# Changing a minibinder against small ribosomal subunit protein uS7

The target was small ribosomal subunit protein uS7: MAKKFTASASKLKEDGKYGSKLVSKFINCLMYDGKKSSAEKVFYGAMDIIASRIKDTQPLEVFETAINNVKPMLEVRSKRVGGASYQVPMQVRPKRQQSLAFRWILNAVRSKKGRPTAQLLAAEFMDAFKQEGAAMTMRENVHRMAEANKAFAHFAW

The starting minibinder was: GDGDRLVIEFLKDLMRIIRRDLRVLERLLEKADEEGREEIEEIMQRQRELMEEFERQIEERREQ

The predicted pose of the binder on its target:
């Protein structure tokens, strides 16, 4: 099920609690210095906080919905035409959508101080679940920038 | 909110990109014929409006 893609590649396994590859991938991105057990403690602690505060939705669903809400569909990318660089709106591929969503959530958590990381992570997941918070703001403004550059792509030959 | 500083820095990064784009457009405007000039000016105006929107968001977050 959560098998590696080739015989010679590392296998990504489902996490031990929710049976989710998405959870495993997020924990890997949360990890510092190869300390997976510390990252697991933070993540599962955050999920326990979510369970205590949102009773009508399973914590895994909150997490999956939060990630899905943060994923951007459009972004601008630099394209070189005739010796000049232009910001051209482009669709974001699914793998990059996920990478950006993880990055924005983790950056938001890591930028804050004064509380345990599990509490900060839970708050960010719950905000994103409600389509609020720093990560959602980043998505919204990346989209706003892409929309503003649509006509620019028309003339970026 | 607690993430305001991060969002402000993110918006400033986007604004730096817009400023570079405006400089490119200014050079294109100098070389444009009459027809191209109107189109380039419209694009530049949209970029300025985006800059103003990001400035408003930054100001709102600093007031909190």
């Amino acid at each position: 099920m959560a098998k590696k893609f080739t015989a010679s590649a590392s296998k990504l396994k489902e996490d031990g609690k929710y049976g989710s590859k998405l959870v495993s991938k997020f924990i890997n991105c949360l990890m510092y210095d190869g300390k997976k057990s510390s990252a697991e403690k933070v993540f599962y602690g955050a999920m326990d906080i979510i369970a205590s505060r949102i009773k009508d939705t399973q914590p895994l669903e909150v997490f999956e919905t939060a990630i899905n809400n943060v994923k951007p569909m459009l972004e601008v990318r630099s394209k070189r035409v005739g010796g000049a660089s232009y910001q051209v709106p482009m669709q974001v591929r699914p793998k990059r959508q996920q990478s950006l969503a993880f990055r924005w959530i983790l950056n938001a958590v890591r930028s804050k101080k004064g509380r345990p990381t599990a509490q900060l992570l839970a708050a960010e997941f719950m905000d994103a679940f409600k389509q609020e918070g720093a990560a959602m703001t980043m998505r919204e403004n990346v989209h706003r920038m892409a929309e503003a550059n649509k006509a620019f792509a028309h003339f970026a030959w | 909110g607690d993430g305001d500083r991060l969002v402000i820095e993110f918006l400033k990064d986007l604004m730096r990109i817009i400023r570079r784009d405006l400089r490119v457009l200014e050079r294109l405007l100098e070389k444009a014929d009459e027809e191209g000039r109107e189109e380039i000016e419209e694009i530049m105006q949209r970029q300025r409006e985006l800059m103003e929107e990001f400035e408003r968001q930054i100001e709102e977050r600093r007031e909190q």

All structures and binding changes described here were predicted by a computational model, and none was observed in an experiment.

1. The first mutant carried Q47D in the binder's helix 2, where the glutamine had hydrogen-bonded to target N149. Following this change, predicted binding was reduced relative to the starting design, which remained the reference, meaning the best design so far. The mutant could not be placed reliably on the target. Aspartate is shorter than glutamine, is charged and has no side-chain hydrogen to donate, so it may have been unable to keep the bond.

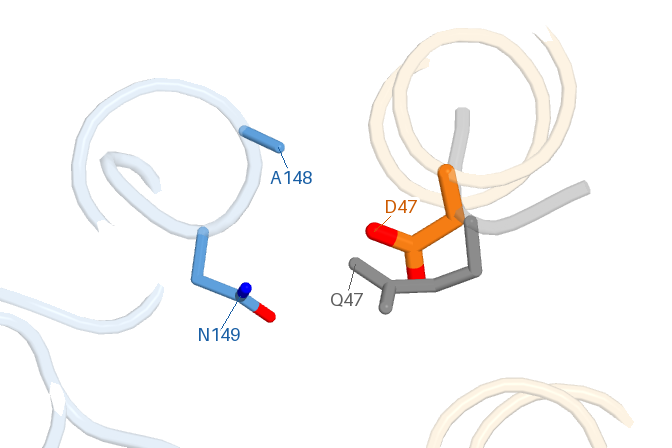
Q47D beside target A148 and N149, with the old side chain in gray, the new one in orange and target residues in blue. Dashes in these pictures mark polar contacts in a single prediction; the text follows the consensus of the predictions, so the two can differ.

2. This mutant combined G3W and I17A in helix 1 with R46L and R61S in helix 2. G3 had grazed target K112, I17 had rested against target Q87 and M145, R46 had brushed target A148 and A151, and R61 had hydrogen-bonded to target T137. The mutant's predicted grip was far looser than before, and it was discarded. No dependable complex emerged. Added bulk at position 3 or lost contacts at 17 and 61 could have contributed, but their effects could not be separated.

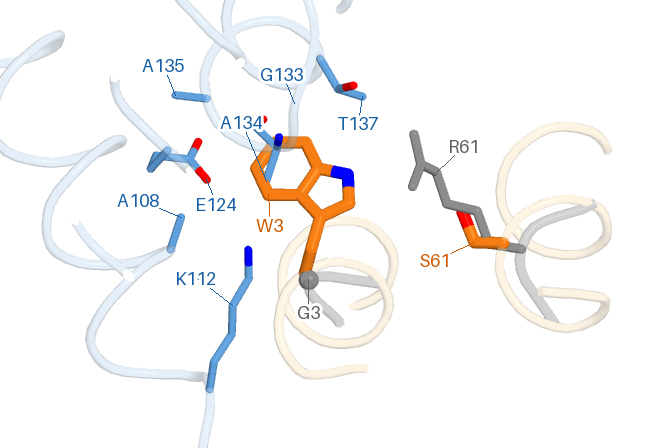
G3W and R61S, with the mutant laid onto the reference's pose, near target residues including A108, K112, A134 and T137.

3. I18M altered a helix 1 residue that had made only glancing contact with target M145. The computed consequence for complex formation was a loss, so isoleucine stayed. With the mutant's position on the target uncertain, no contacts could explain the result. One possibility is that this spot suits a compact, branched side chain better than a long, flexible one.

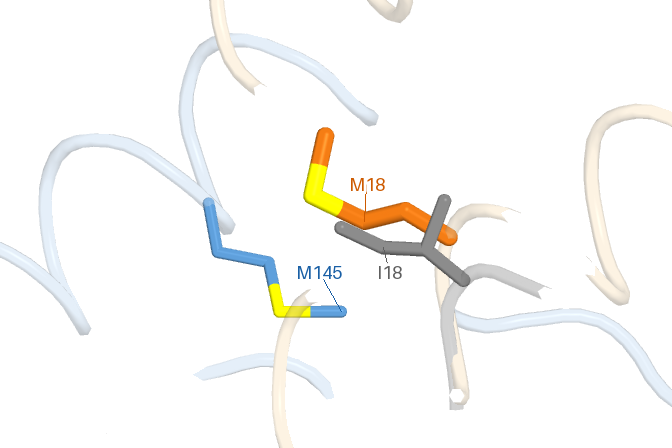
I18M next to target M145.

4. D21N replaced a helix 1 aspartate that had lain against target Q87. When assessed against the target, the mutant was predicted to bind more strongly than the reference, and it became the new reference. N21 kept the contact with target Q87 and added a hydrogen bond to target N149, while binder I18 settled onto target M145. Asparagine is about the size of aspartate but is neutral and can donate hydrogen bonds, and either property may have helped.

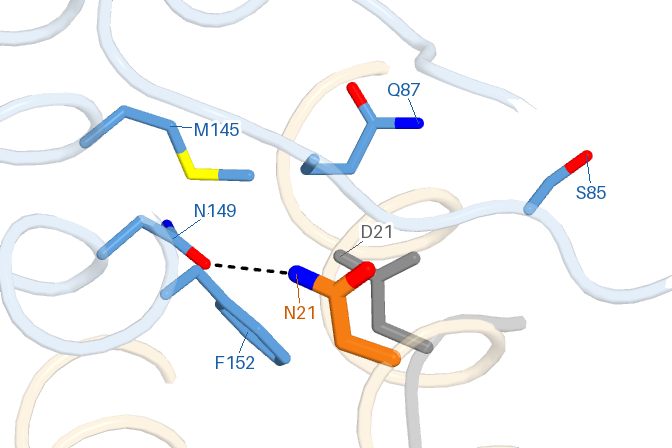
D21N among target S85, Q87, M145, N149 and F152.

5. F10H in helix 1 came with I40L, Q47M and L50K in helix 2. F10 had sat against target M138 and V142, I40 against target F155, and L50 against target R144, M145 and A148. Q47 had hydrogen-bonded to target N149 and the backbone of target A148. The predicted verdict was a severely impaired binder, and the reference stood. The model found no trustworthy arrangement for the pair. The set made hydrophobic contact residues polar, put a positive charge near target R144 and removed a hydrogen-bonding amide, any of which might have hurt.

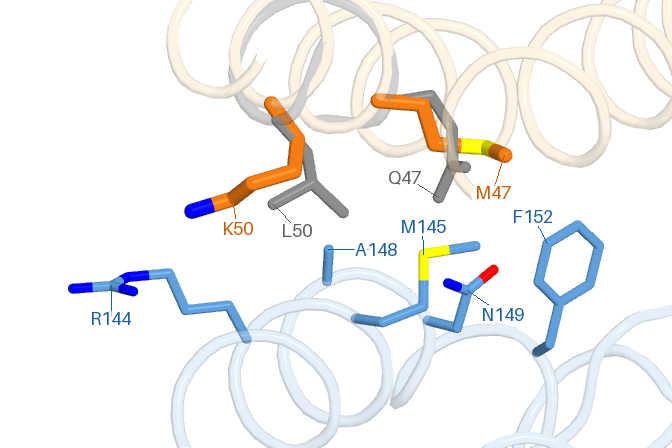
Q47M and L50K, with the mutant laid onto the reference's pose, beside target R144, M145, A148, N149 and F152.

6. This mutant carried D2G and V7S in helix 1 and E39Q and F54M in helix 2. The old residues had contacted target K112, A134, F155 and N141, respectively. Following these changes, modelled binding was greatly reduced, and the set was dropped. Q39 and M54 kept their partners, but G2 only skimmed target S111, and S7 only skimmed target S111 and M138. Binder L6 lost target A108 and M138, and F10 lost target V142. This loosening along helix 1 probably outweighed a new hydrogen bond from the G3 backbone to target S111 and a contact between N21 and target F152, though no single change could be blamed.

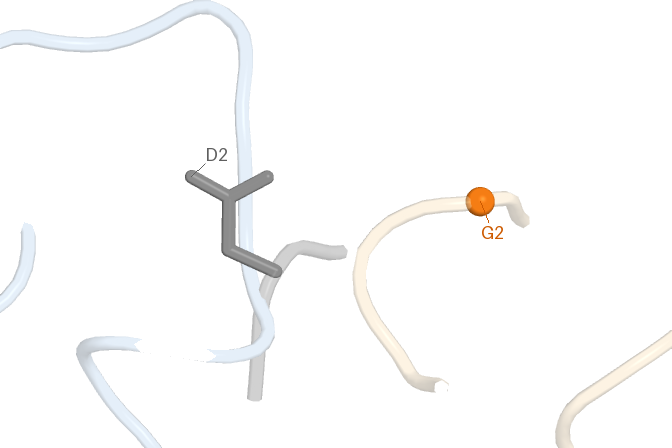
D2G, with the old binder laid onto the new pose and no target residue close enough to be drawn.

7. I43Q changed a helix 2 residue that had nestled against target A151 and F152. The mutant's computed grip was tighter than before, and it became the reference. Q43 hydrogen-bonded to the backbone of target A148 and lay against target F152 and F155. Binder N21 gained contact with target F152 but lost its bond to target N149. Glutamine probably suited this site because its amide could reach a backbone group while the side chain still met the aromatic rings.

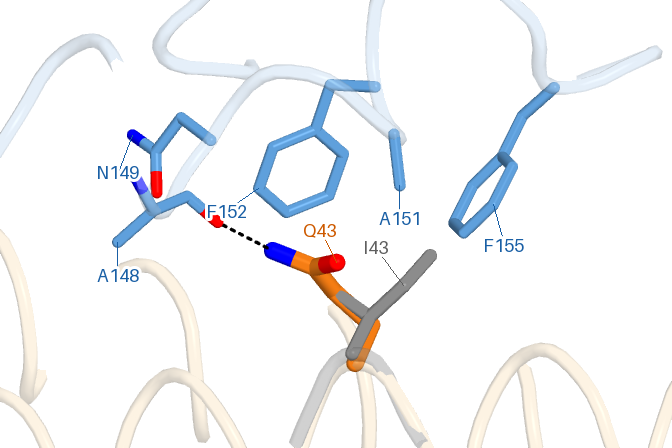
I43Q with target A148, N149, A151, F152 and F155.

8. D2N and V24A in helix 1 were joined by F54E and R61Q in helix 2. D2 had touched target K112, V24 target Y86, and F54 target N141, while R61 had hydrogen-bonded to target T137. The predicted consequence for complex formation was a large loss, so none was kept. The binder shifted, and its L6 left target N107, A108 and S111. N2 and Q61 had no lasting partners, A24 still met target Y86, and E54 formed a salt bridge with target R144. Binder F10 gained target N141 and R144, and N21 regained its bond to target N149. These gains apparently did not make up for the displacement, whose cause was not isolated.

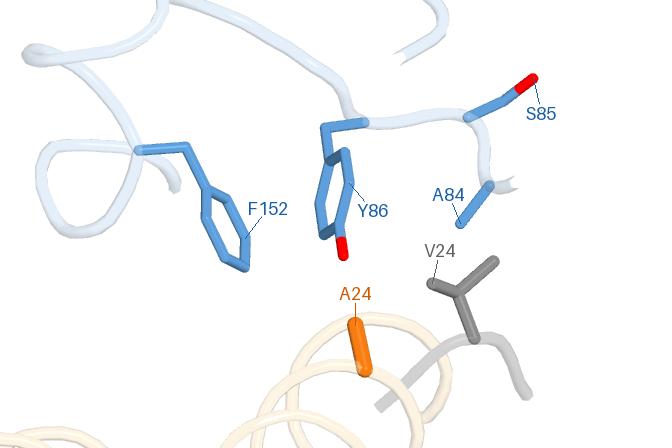
V24A near target A84, S85, Y86 and F152.

9. L28W replaced a helix 1 leucine that had leaned on target Y86 and W157. On assessment, this mutant was expected to bind less strongly than the reference, and leucine was retained. W28 touched target Y86, F152 and F155 but no longer W157, and binder N21 recovered its bond to target N149. The contacts alone did not explain the decline, although the large ring may have fitted awkwardly among the target's aromatic residues.

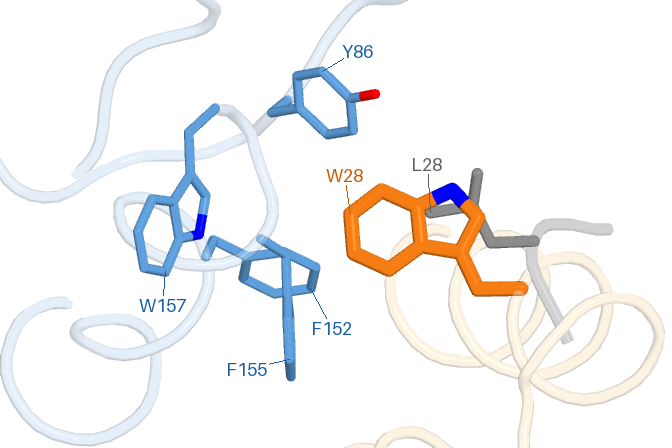
L28W among target Y86, F152, F155 and W157.

10. I17Q changed the helix 1 isoleucine that had rested against target Q87 and M145. The computed verdict was a roughly equivalent binder, and the reference was left as it was. Q17 kept only target M145, while binder L14 lost target M145 and L28 lost target Y86. That a polar replacement cost so little suggested that hydrophobic packing at position 17 was not essential.

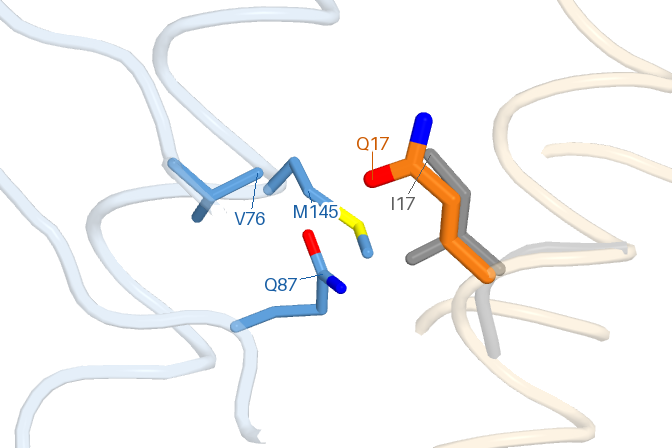
I17Q beside target V76, Q87 and M145.

11. F10Y added a hydroxyl to the helix 1 ring that had sat against target M138 and V142. Following this change, predicted binding was sharply reduced, so phenylalanine stayed. Y10 kept both partners and also reached target W104. Binder V7 gained target M138, N21 bonded to target N149, and E53 formed a salt bridge with target R144. However, D2 lost target K112, and L6 lost target A108 and M138. A hydroxyl is costly to bury without a hydrogen-bond partner, and accommodating it in this hydrophobic patch may have unseated the start of the helix.

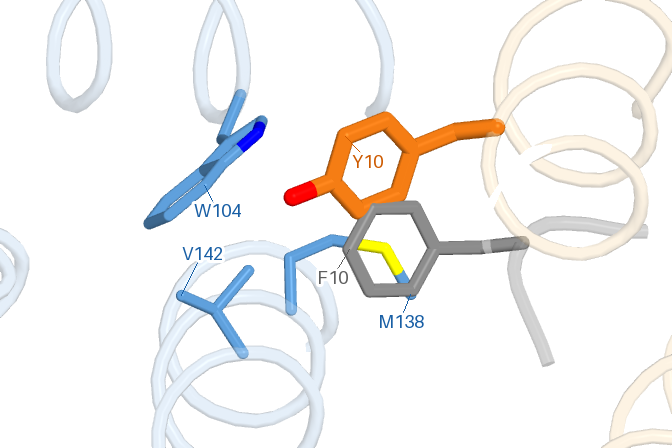
F10Y with target W104, M138 and V142.

12. M44I altered a helix 2 residue that had no persistent contact with the target. The mutant's modelled grip was not appreciably tighter or looser than before, and the change was not adopted. I44 did not engage the target either, which probably explains why exchanging one hydrophobic side chain for another mattered so little.

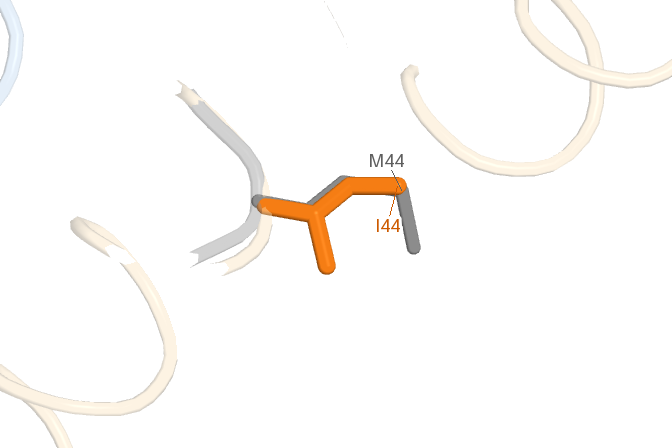
M44I, with no target residue near enough to be drawn.

13. This mutant combined F10L, L14I and L28I in helix 1 with Q57A in helix 2. F10 had contacted target M138 and V142, L14 target N141 and M145, and L28 target Y86 and W157. Q57 had hydrogen-bonded to target N141. The computed consequence for complex formation was a heavy loss, and the reference was unchanged. No reliable binding position was found. The helix 1 changes preserved hydrophobicity but altered shape, and alanine could not supply the side-chain hydrogen bond. Poorer fit, the missing bond or both may have been responsible.

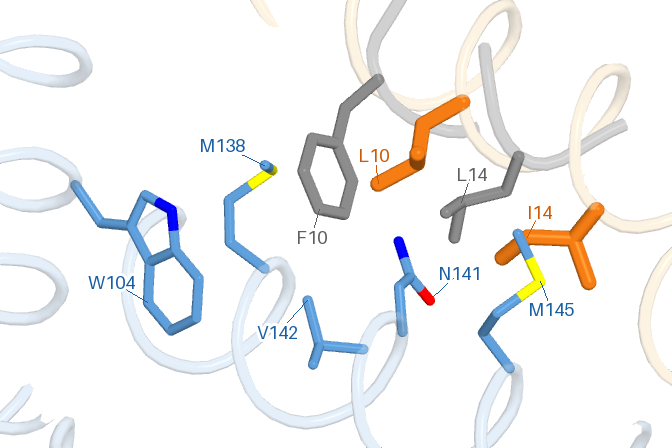
F10L and L14I with target W104, M138, N141, V142 and M145.

14. G3T placed a side chain near the start of helix 1, where glycine had only grazed target K112. When assessed, the mutant was predicted to bind more strongly than the reference, and it took over that role. T3 hydrogen-bonded to target S111, although binder L28 lost contact with target Y86. The small hydroxyl-bearing side chain probably helped fasten this end of the helix to a polar spot on the target.

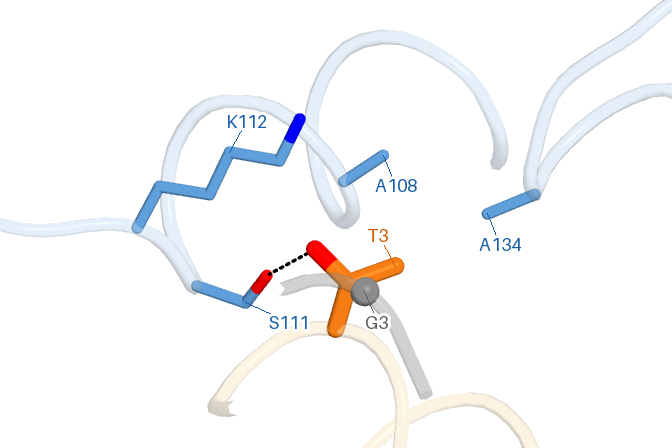
G3T near target A108, S111, K112 and A134.

15. F54Y added a hydroxyl to the helix 2 ring that had lain against target N141. The model's verdict was a greatly impaired binder, so phenylalanine was kept. The predicted complex was too uncertain for its contacts to give a reason. The ring's tip may have lacked either room for a hydroxyl or a polar partner to satisfy it.

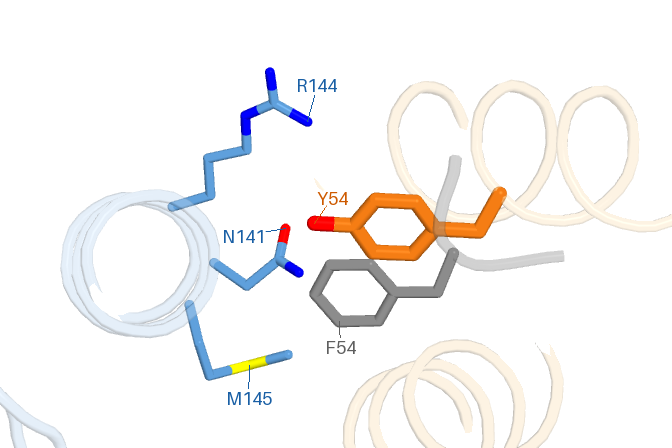
F54Y beside target N141, R144 and M145.

16. D2G was now made alone, removing a helix 1 side chain that touched target S111 in the current reference. Following this change, predicted binding was enhanced, and the mutant became the reference. G2 itself only brushed target S111, but neighbouring T3 gained a hydrogen bond from its backbone to that serine and a contact with target K112. Binder I40 also met target F155. Glycine's small size and flexibility may have let the helix end sit closer. The same change had been part of mutant 6, which shows why a group's outcome cannot be assigned to each member.

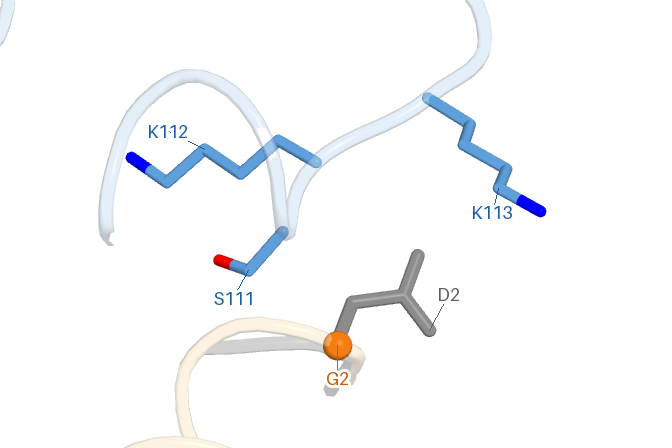
D2G near target S111, K112 and K113.

17. I17Q and I18V in helix 1 came with G36K and E42A in helix 2. I17 had contacted target Q87 and M145, and I18 target M145, while G36 and E42 had no regular partners on the target. The mutant's predicted grip was tighter than before, and all four changes entered the reference. V18 stayed on target M145, Q17 lightly touched target V76, Q87 and M145, K36 grazed target W157, and A42 remained unengaged. Binder N21 regained its bond to target N149, L50 gained target A148, and E53 met target R144, while L14 lost target M145. Since I17Q alone had made little difference earlier, the benefit probably involved the other changes or the combination, perhaps through a subtle reseating of the helices.

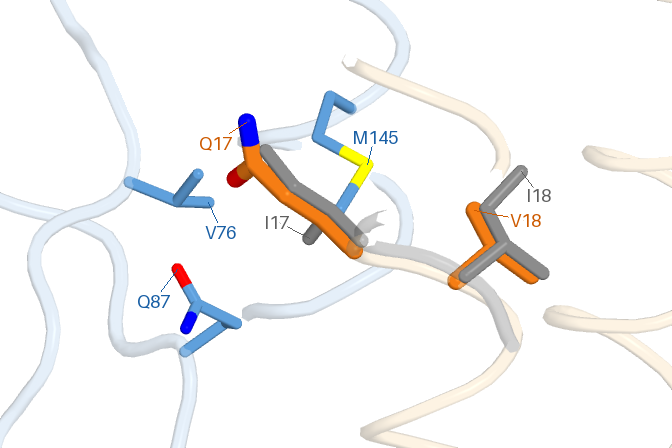
I17Q and I18V beside target V76, Q87 and M145.

18. I40V shortened a helix 2 residue that made no consistent target contact in this reference. The computed consequence for complex formation was essentially no difference, and isoleucine stayed. V40 only just reached target F155, so the position probably lay too near the edge of the interface for one carbon to matter.

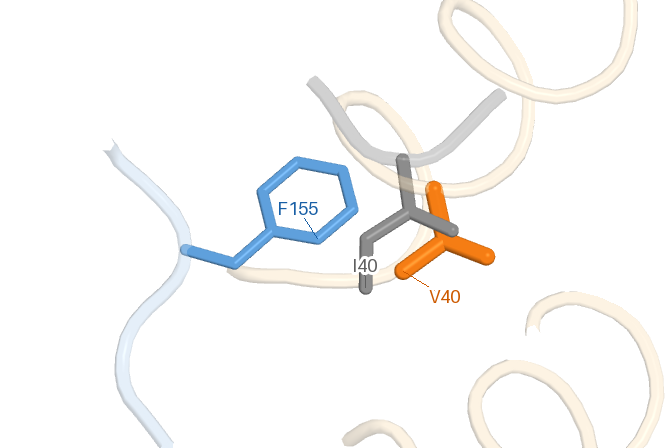
I40V next to target F155.

The best design was mutant 17, which differed from the start by D2G, G3T, I17Q, I18V, D21N, G36K, E42A and I43Q. It was predicted to bind far better than the starting design, and its interface was modelled with confidence.

Its sequence was: GGTDRLVIEFLKDLMRQVRRNLRVLERLLEKADEEKREEIEAQMQRQRELMEEFERQIEERREQ

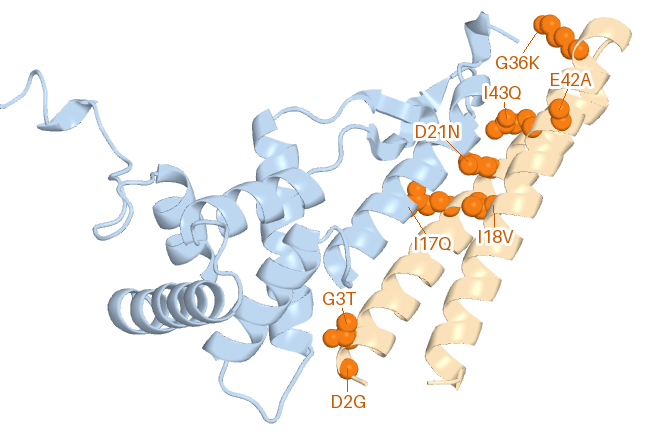
The whole final complex, with the target in pale blue, the binder in pale orange and the side chains that differ from the start as orange spheres.

Against this target, the predictions favored a closely fitted hydrophobic face. In helix 1, L6 lay against target N107, A108, S111 and M138, V7 against target A134, and F10 against target W104, M138 and V142. Binder L11, L14 and F54 surrounded target N141, V18 and L50 covered target M145, and V24 and L25 met target Y86 and F152, respectively. Single changes supported phenylalanine at 10 and 54, whereas most of the other positions were never varied alone.

Around that face, the predictions favored neutral hydrogen-bonding side chains: T3 for target S111, N21 and Q47 for target N149, and Q43 for the backbone of target A148. Binder Q57 also bonded to target N141, though it was not tested separately. Glycine was preferred to aspartate at position 2 once T3 was present, and positions 17, 40 and 44 tolerated the single changes tried.

The predictions argued most strongly against tyrosine at binder positions 10 and 54, and also against aspartate at 21 or 47, methionine at 18 and tryptophan at 28. Mutants in which binder L6 lost part of its seat on the target were all predicted to bind far worse, even when new contacts appeared elsewhere.